# Designing a minibinder for a response regulator

The target is a response regulator transcription factor from Enterobacteriaceae, possibly a single domain of it.

Target sequence: MGFYLITDDSYFAAGLSELYREQGKVLVNIAPEIADVRAMSENIGSSDVVFLAVDNNAKAVPIILELRRCRARIVQVFEHVNKKLRHFGVGYLVKGCDPADFLHWERRGKARRIFIPARSVYFLCGMLDGTEIVELANEHHVQPRAVYGNIHYVMRKFGLKPGGAWSLLLLYRLVLVSETGMLLNDYRLRAA

Starting binder: DEMRELLEAILQIHKHDGTPRSKRLAAALEAYLKGGEEAVPKELAKGLEEMLKMLQDYMDFANQ

The predicted pose of the binder on its target:
Amino acid sequence: MGFYLITDDSYFAAGLSELYREQGKVLVNIAPEIADVRAMSENIGSSDVVFLAVDNNAKAVPIILELRRCRARIVQVFEHVNKKLRHFGVGYLVKGCDPADFLHWERRGKARRIFIPARSVYFLCGMLDGTEIVELANEHHVQPRAVYGNIHYVMRKFGLKPGGAWSLLLLYRLVLVSETGMLLNDYRLRAA
Amino acid sequence: DEMRELLEAILQIHKHDGTPRSKRLAAALEAYLKGGEEAVPKELAKGLEEMLKMLQDYMDFANQ
Repeated sequence: MGFYLITDDSYFAAGLSELYREQGKVLVNIAPEIADVRAMSENIGSSDVVFLAVDNNAKAVPIILELRRCRARIVQVFEHVNKKLRHFGVGYLVKGCDPADFLHWERRGKARRIFIPARSVYFLCGMLDGTEIVELANEHHVQPRAVYGNIHYVMRKFGLKPGGAWSLLLLYRLVLVSETGMLLNDYRLRAA
Repeated sequence: DEMRELLEAILQIHKHDGTPRSKRLAAALEAYLKGGEEAVPKELAKGLEEMLKMLQDYMDFANQ
């Protein structure tokens, strides 16, 4: 089991690396660039853990998409999150949490099963992939407005601002590493 | 702003996907982010316009 960190936060990197070294473990740092992640991905397998601490969503998303190919456990690390999101135990860590949480990441970062309904994953991914709303609705035998309503409901459930572009990206990042999101990606690749 | 960040993320999604459709959307979106609607090649504009309308429709729905 290998431990990797992808971040642009040098202070966080130093702190987490020292924490792991004190436990007799090596934390491998990777630059938060897609080319560097891709180069290292051949060494990263399904038994490995990757901490991703990248706040910029446009930078983080392609990194996540690349890491999904390795089937590694991805633990997202955020600067801060809202109260409702913490309450529902969505699979992430916060930089300000107890350092012990980074050693017991199974309980907080990835280990909690994040149940996001497959329909919600499908609608969100389809909307961001540019699939027409009519196509998404027809596949699930609903009206097009119900696609938006479903996404809006999930956003509110997690305490995200429903009409916020940043909130939409945050939900997408959480969905991409969820169990359902990983299964949906495999199905898409087979159909190609 | 938030919208620009969303569009930049969507650009990266389509660049990563690499299908012919995703390449066309990525090209349109990249041109749009650099130079606005006027910079978008005419043959690529429809797909981008549909995507932007869909995102706007969702946000209008969510803010009512």

Every structure and outcome here is a computational prediction, and none is a laboratory measurement.

## Round 1: R21→L/M54→Q/L55→F

Together, R21→L/M54→Q/L55→F seem not to matter for predicted binding, so the starting design remains the current lead. In binder helix 2, leucine cannot make the hydrogen bonds that R21 gives to the target backbone at D129 and G130. In helix 3, Q54 trades packing against target M127 for hydrogen bonds to the backbone of T131 and I133, while the larger F55 reaches target M127 and L168. Gains and losses may cancel.

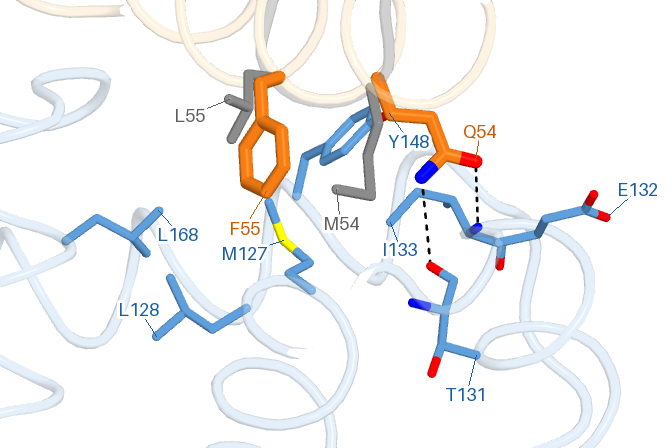
M54→Q and L55→F near target M127, T131, I133 and L168, with old side chains gray, new ones orange and target residues blue. Here and below, any dashes link polar atoms that lie close in one sampled model; the discussion ignores those that don't recur across predictions.

## Round 2: D17→R

D17→R is predicted to outperform the current lead, and it takes its place. The aspartate, in binder helix 1, has no stable contact with the target. Arginine is longer and positively charged, and it forms a salt bridge with target D129 and a hydrogen bond to Y172. Offering a positive charge to this acidic loop probably explains the gain.

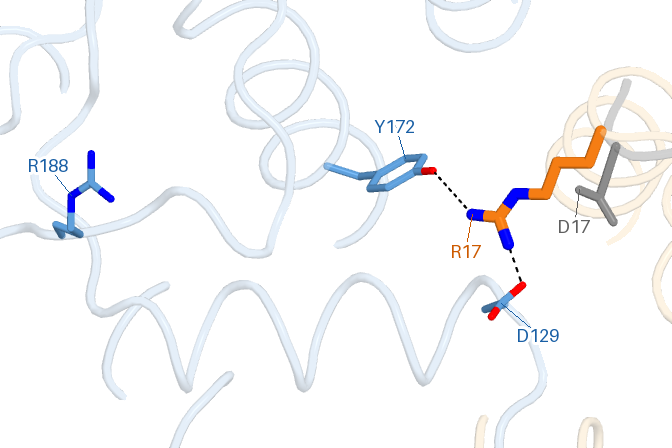
D17→R with target D129, Y172 and R188.

## Round 3: Y58→W

Relative to the current lead, Y58→W weakens the modelled interaction and is dropped. In binder helix 3, Y58 sits in a pocket lined by target M127, Y148, H152, M155, G163, G164 and L168. Tryptophan keeps these neighbors and adds I151 and a hydrogen bond to H152, but loses the bond to the G164 backbone. Binder M54 also loses hold of target Y148, suggesting that the bulkier ring disturbs the local fit.

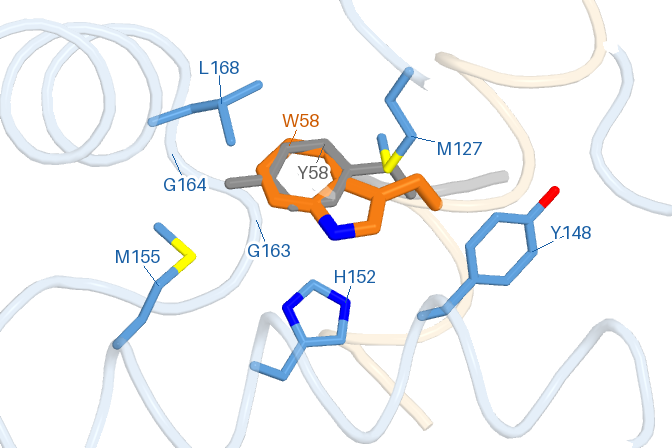
Y58→W among target M127, Y148, H152, M155, G164 and L168.

## Round 4: E5→D

E5→D appears to make no difference to predicted binding and is not kept. In the current lead, this helix 1 glutamate only grazes target A58 and W166, and the shorter aspartate only grazes A58. There seems to be little to lose here.

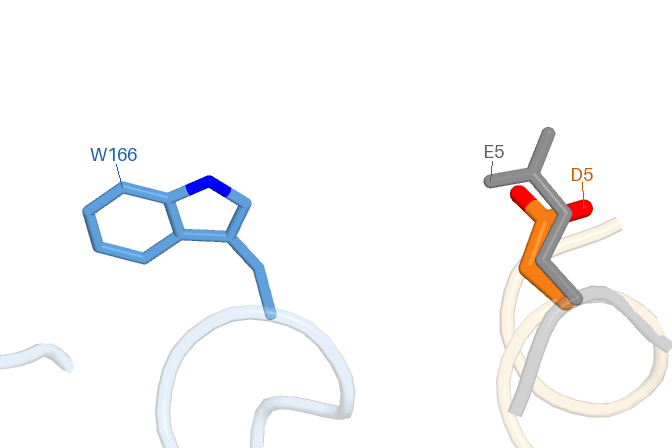
E5→D beside target W166.

## Round 5: H14→L/K46→N/Y58→L

The set H14→L/K46→N/Y58→L underperforms the current lead in the prediction and is discarded. In binder helix 1, L14 still rests against target D129 but lacks histidine's hydrogen bond to the L128 backbone. Position 46, in helix 3, has no lasting contact either way. L58 no longer reaches target M155, G163 or G164. The changes at 14 and 58 are both plausible causes, and this round cannot separate them.

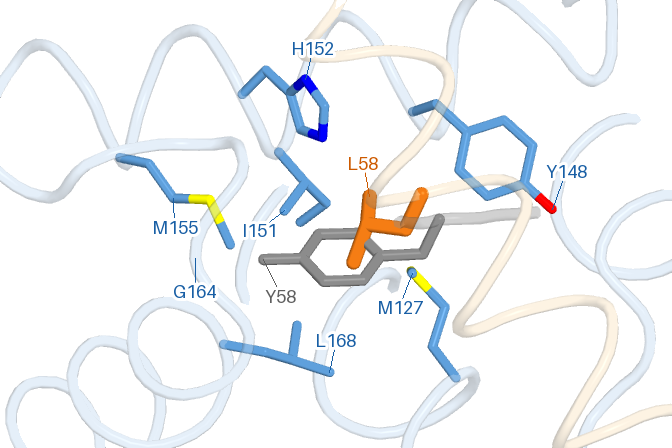
Y58→L among target M127, Y148, H152, M155, G164 and L168.

## Round 6: M54→S

With M54→S, the computed interaction is weaker than the current lead's, so methionine stays. From binder helix 3, M54 lies against target M127 and Y148, with a backbone hydrogen bond to Y148. Serine merely brushes I133 and Y148. It is probably too short to fill the space or reach a polar partner.

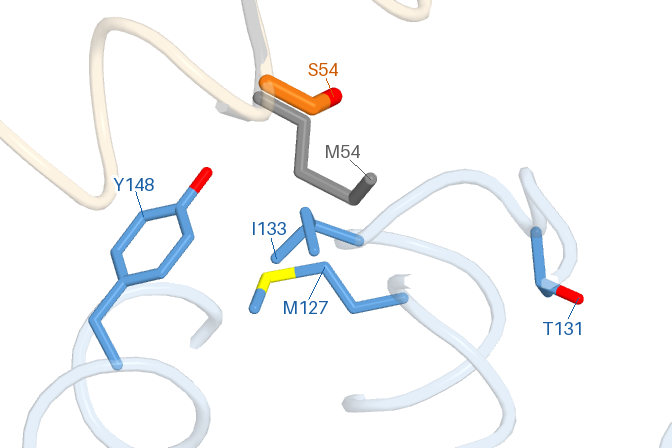
M54→S near target M127, T131, I133 and Y148.

## Round 7: E50→Q

E50→Q seems to leave predicted binding unchanged and is not adopted. E50, in binder helix 3, places its negative charge close to target E132. Glutamine replaces that pairing with a hydrogen bond, which looks favorable, yet no gain follows. The repulsion may be mild to begin with.

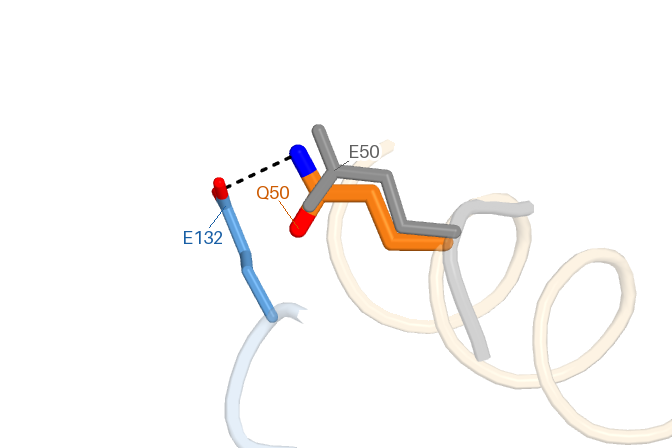
E50→Q beside target E132.

## Round 8: D57→F

D57→F is predicted to fall short of the current lead and is rejected. Both side chains lie against target Y148 from binder helix 3, so the ring finds no new partner. Elsewhere, a few contacts appear, while binder Q12 and I13 lose target P62 and L65, and binder M54 loses its hydrogen bond to Y148. The binder may sit differently, but the local contacts do not explain the decline.

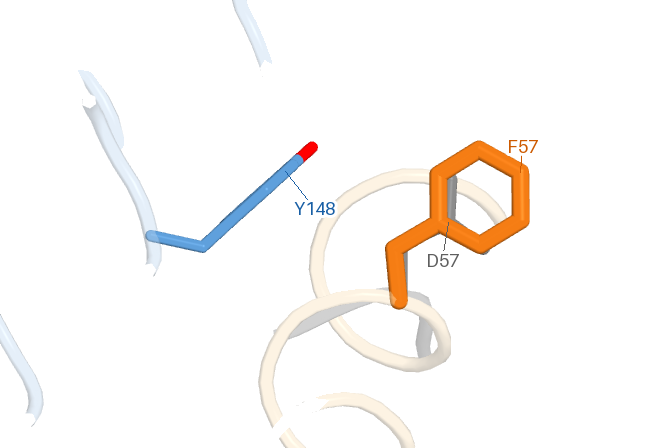
D57→F beside target Y148.

## Round 9: Y58→L

Compared with the current lead, Y58→L alone weakens the predicted interaction, and tyrosine is retained. Leucine touches target M127, Y148, I151, H152 and L168, but gives up M155, G163, G164 and the hydrogen bond to the G164 backbone. This mutation could therefore account for at least part of the loss in round 5. Since tryptophan also fares worse, the pocket seems to suit tyrosine's combination of ring size and hydroxyl group.

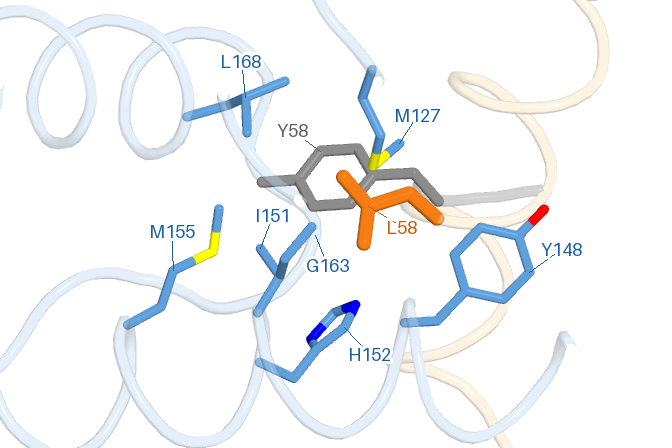
Y58→L among target M127, Y148, I151, H152, M155, G163 and L168.

## Round 10: M54→K

M54→K seems to help predicted binding and gives the new current lead. Like methionine, lysine has a long carbon chain that lies against target M127, and it touches I133 in place of Y148. Its charged tip adds a salt bridge with target D129 and hydrogen bonds to the backbone of G126, D129 and T131. The likely lesson is that this loop welcomes an amine on a long stalk, which neither glutamine nor serine supplies.

The surroundings rearrange too. Binder R17 loses its salt bridge to target D129, and binder R21 its hydrogen bonds to the loop. Meanwhile, binder L25 and M51 meet target D129 and L128 respectively, and binder K46 pairs with target E132.

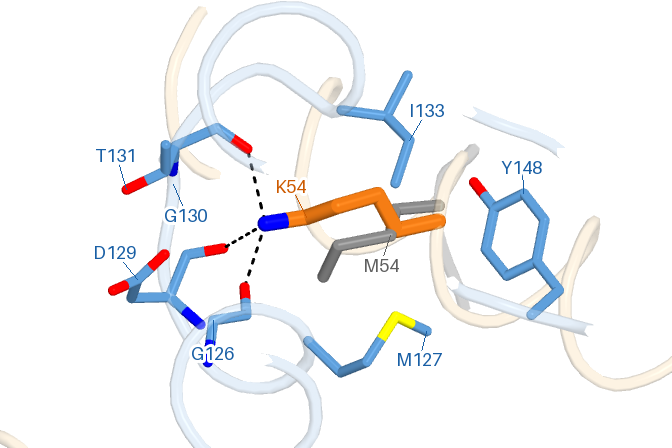
M54→K with target G126, M127, D129, T131, I133 and Y148.

## Round 11: F61→Y

F61→Y roughly matches the current lead in the prediction and is not carried forward. Near the end of binder helix 3, either ring lies against target R145, Y148, G149 and H152. The added hydroxyl finds no hydrogen-bond partner on the target.

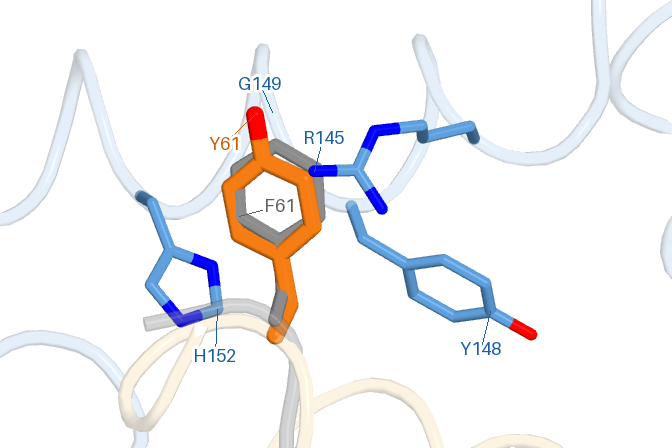
F61→Y against target R145, Y148, G149 and H152.

## Round 12: A62→G

A62→G makes the modelled interaction neither stronger nor weaker, so the current lead stands. Binder A62, late in helix 3, has only glancing contact with target H152 and P162, and glycine has no consistent contact. The methyl group apparently contributes little.

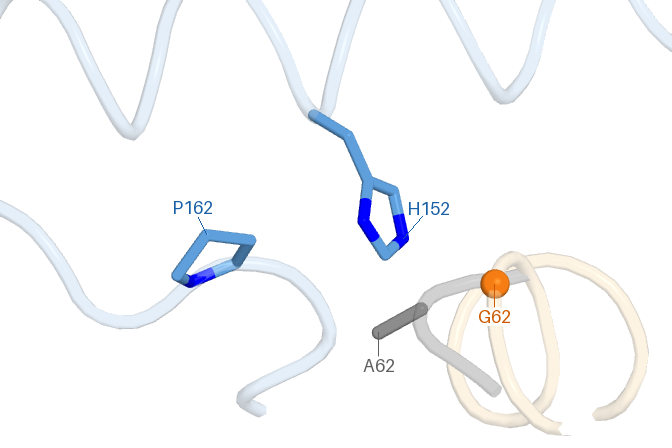
A62→G near target H152 and P162.

## Round 13: L25→G/E50→K/L55→P

L25→G/E50→K/L55→P seems to hurt predicted binding severely, and the set is discarded. Beforehand, binder L25 touches target D129, E50 touches target E132, and L55 skims target M127, L128 and L168. Afterwards, the binder cannot be placed reliably, so there are no new contacts to read. Glycine in helix 2 and proline in helix 3 may destabilize the fold, since both tend to disrupt helices. The effect of K50 itself remains unknown.

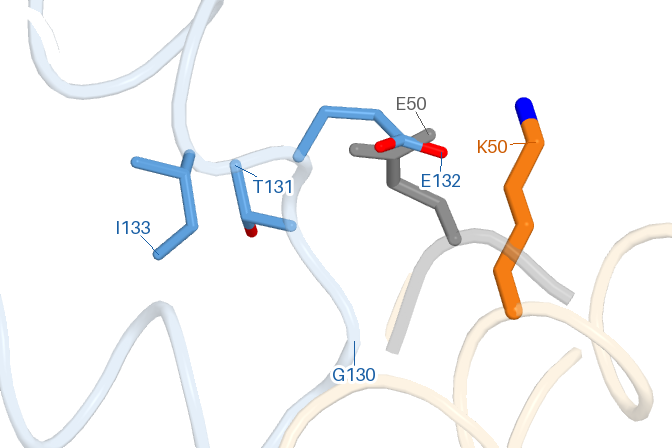
E50→K near target G130, T131, E132 and I133.

## Round 14: L6→M

L6→M is predicted to perform on a par with the current lead and is set aside. From binder helix 1, both hydrophobic side chains cover target A165 and L169. Binder H16 loses its contacts with target R69 while a few others form elsewhere, with no clear net effect.

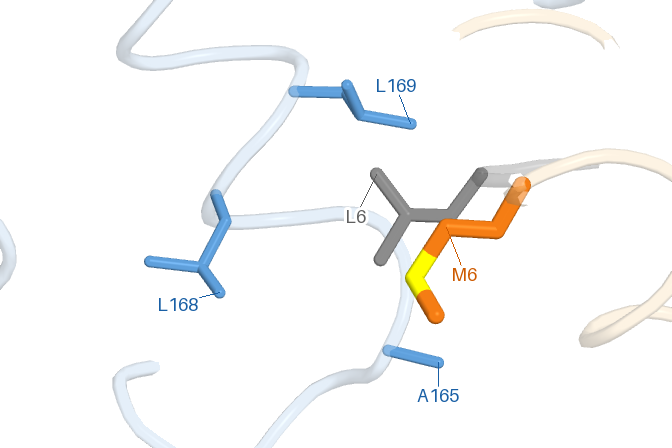
L6→M near target A165, L168 and L169.

## Round 15: T19→S/E50→I/F61→L

Relative to the current lead, T19→S/E50→I/F61→L strengthens the predicted interaction, and all three are carried forward. Binder position 19 lies in a loop and makes no sustained target contact before or after. I50 removes the negative charge beside target E132 and extends the packing to G130. L61 keeps target R145 and Y148 but gives up G149 and H152, and binder K46 loses its salt bridge to target E132.

Better packing at 50 is a plausible explanation, given that removing the charge with glutamine made no clear difference in round 7. None of the three is tested alone, however, so the credit belongs to the set.

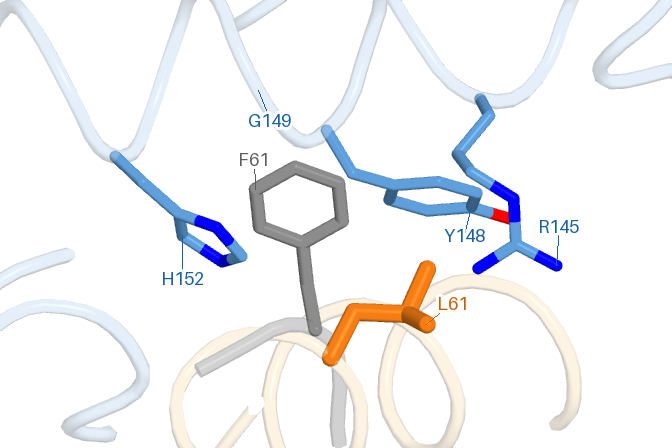
F61→L near target R145, Y148, G149 and H152.

## Round 16: H14→R/I50→E/K54→M

H14→R/I50→E/K54→M appears to harm predicted binding and is not kept. Binder R14 only skirts the target loop and lacks histidine's hydrogen bond to the L128 backbone. E50 puts a negative charge back beside target E132. M54 touches target M127, I133 and Y148 but cannot make lysine's salt bridge or hydrogen bonds to the loop. The result agrees with round 10, though any of the three could contribute.

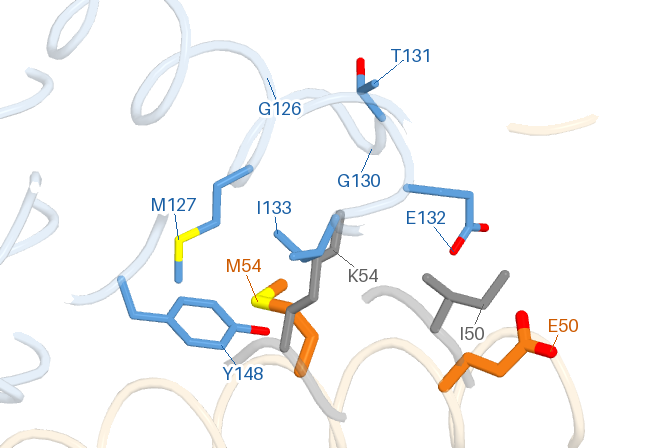
K54→M and I50→E near target G126, M127, G130, T131, E132 and I133.

## Round 17: K46→G

K46→G is predicted to be about level with the current lead, which stays unchanged. By now binder K46 is only in fleeting contact with target E132, so replacing it with glycine removes little from the interface.

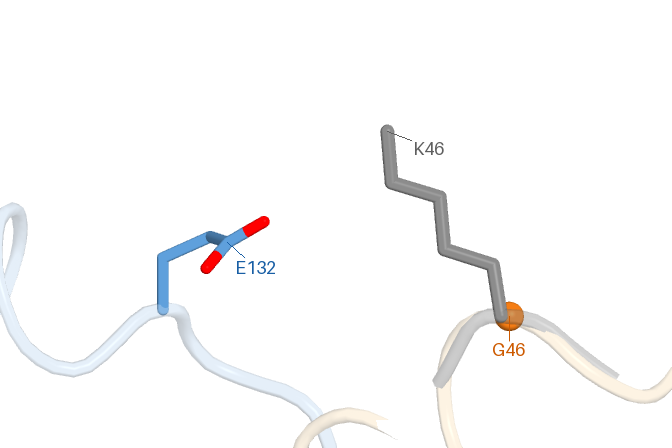
K46→G near target E132.

## The best design

The lead from round 15 is the best overall, with a confidently modelled interface and far better predicted binding than the start. It carries D17→R/T19→S/E50→I/M54→K/F61→L.

Final binder: DEMRELLEAILQIHKHRGSPRSKRLAAALEAYLKGGEEAVPKELAKGLEIMLKKLQDYMDLANQ

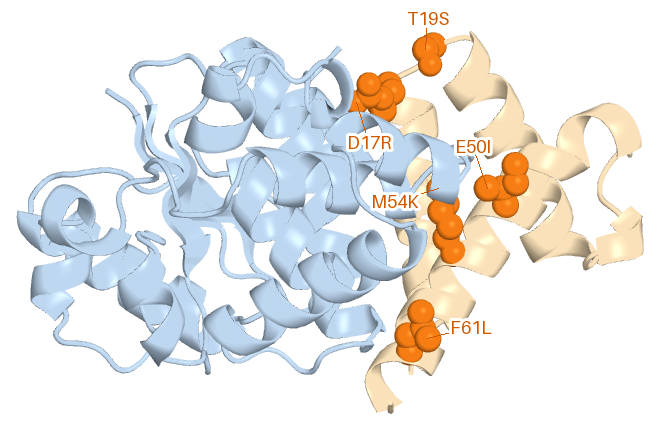
The final complex, with the target pale blue, the binder pale orange and side chains that differ from the start as orange spheres.

## What this target wants

The predictions favor two anchors on binder helix 3. Tyrosine at 58 fills the pocket around target M127, Y148, H152 and L168 and hydrogen bonds to the backbone at G163 and G164. Lysine at 54 pairs with target D129 and bonds to the surrounding backbone. Arginine at binder position 17 is also favored when introduced, although its salt bridge to target D129 disappears once lysine occupies 54. Binder I50 and L61 are supported only as part of a set with S19.

Binder helix 1 supplies hydrophobic contacts through L6, A9, I10 and I13, which cover target A58, V61, L65, L128, A165, L169 and Y172. Of these binder positions only 6 is varied, and it accepts methionine. Binder H14 hydrogen bonds to the target's L128 backbone, and both sets that replace it fare worse, though its own role is never isolated. Binder positions 5, 46 and 62 tolerate the smaller residues tried.

The predictions disfavor leucine or tryptophan at binder position 58, serine at 54 and phenylalanine at 57. They also argue against the combination that puts glycine at 25, lysine at 50 and proline at 55, probably because the helices need to stay intact.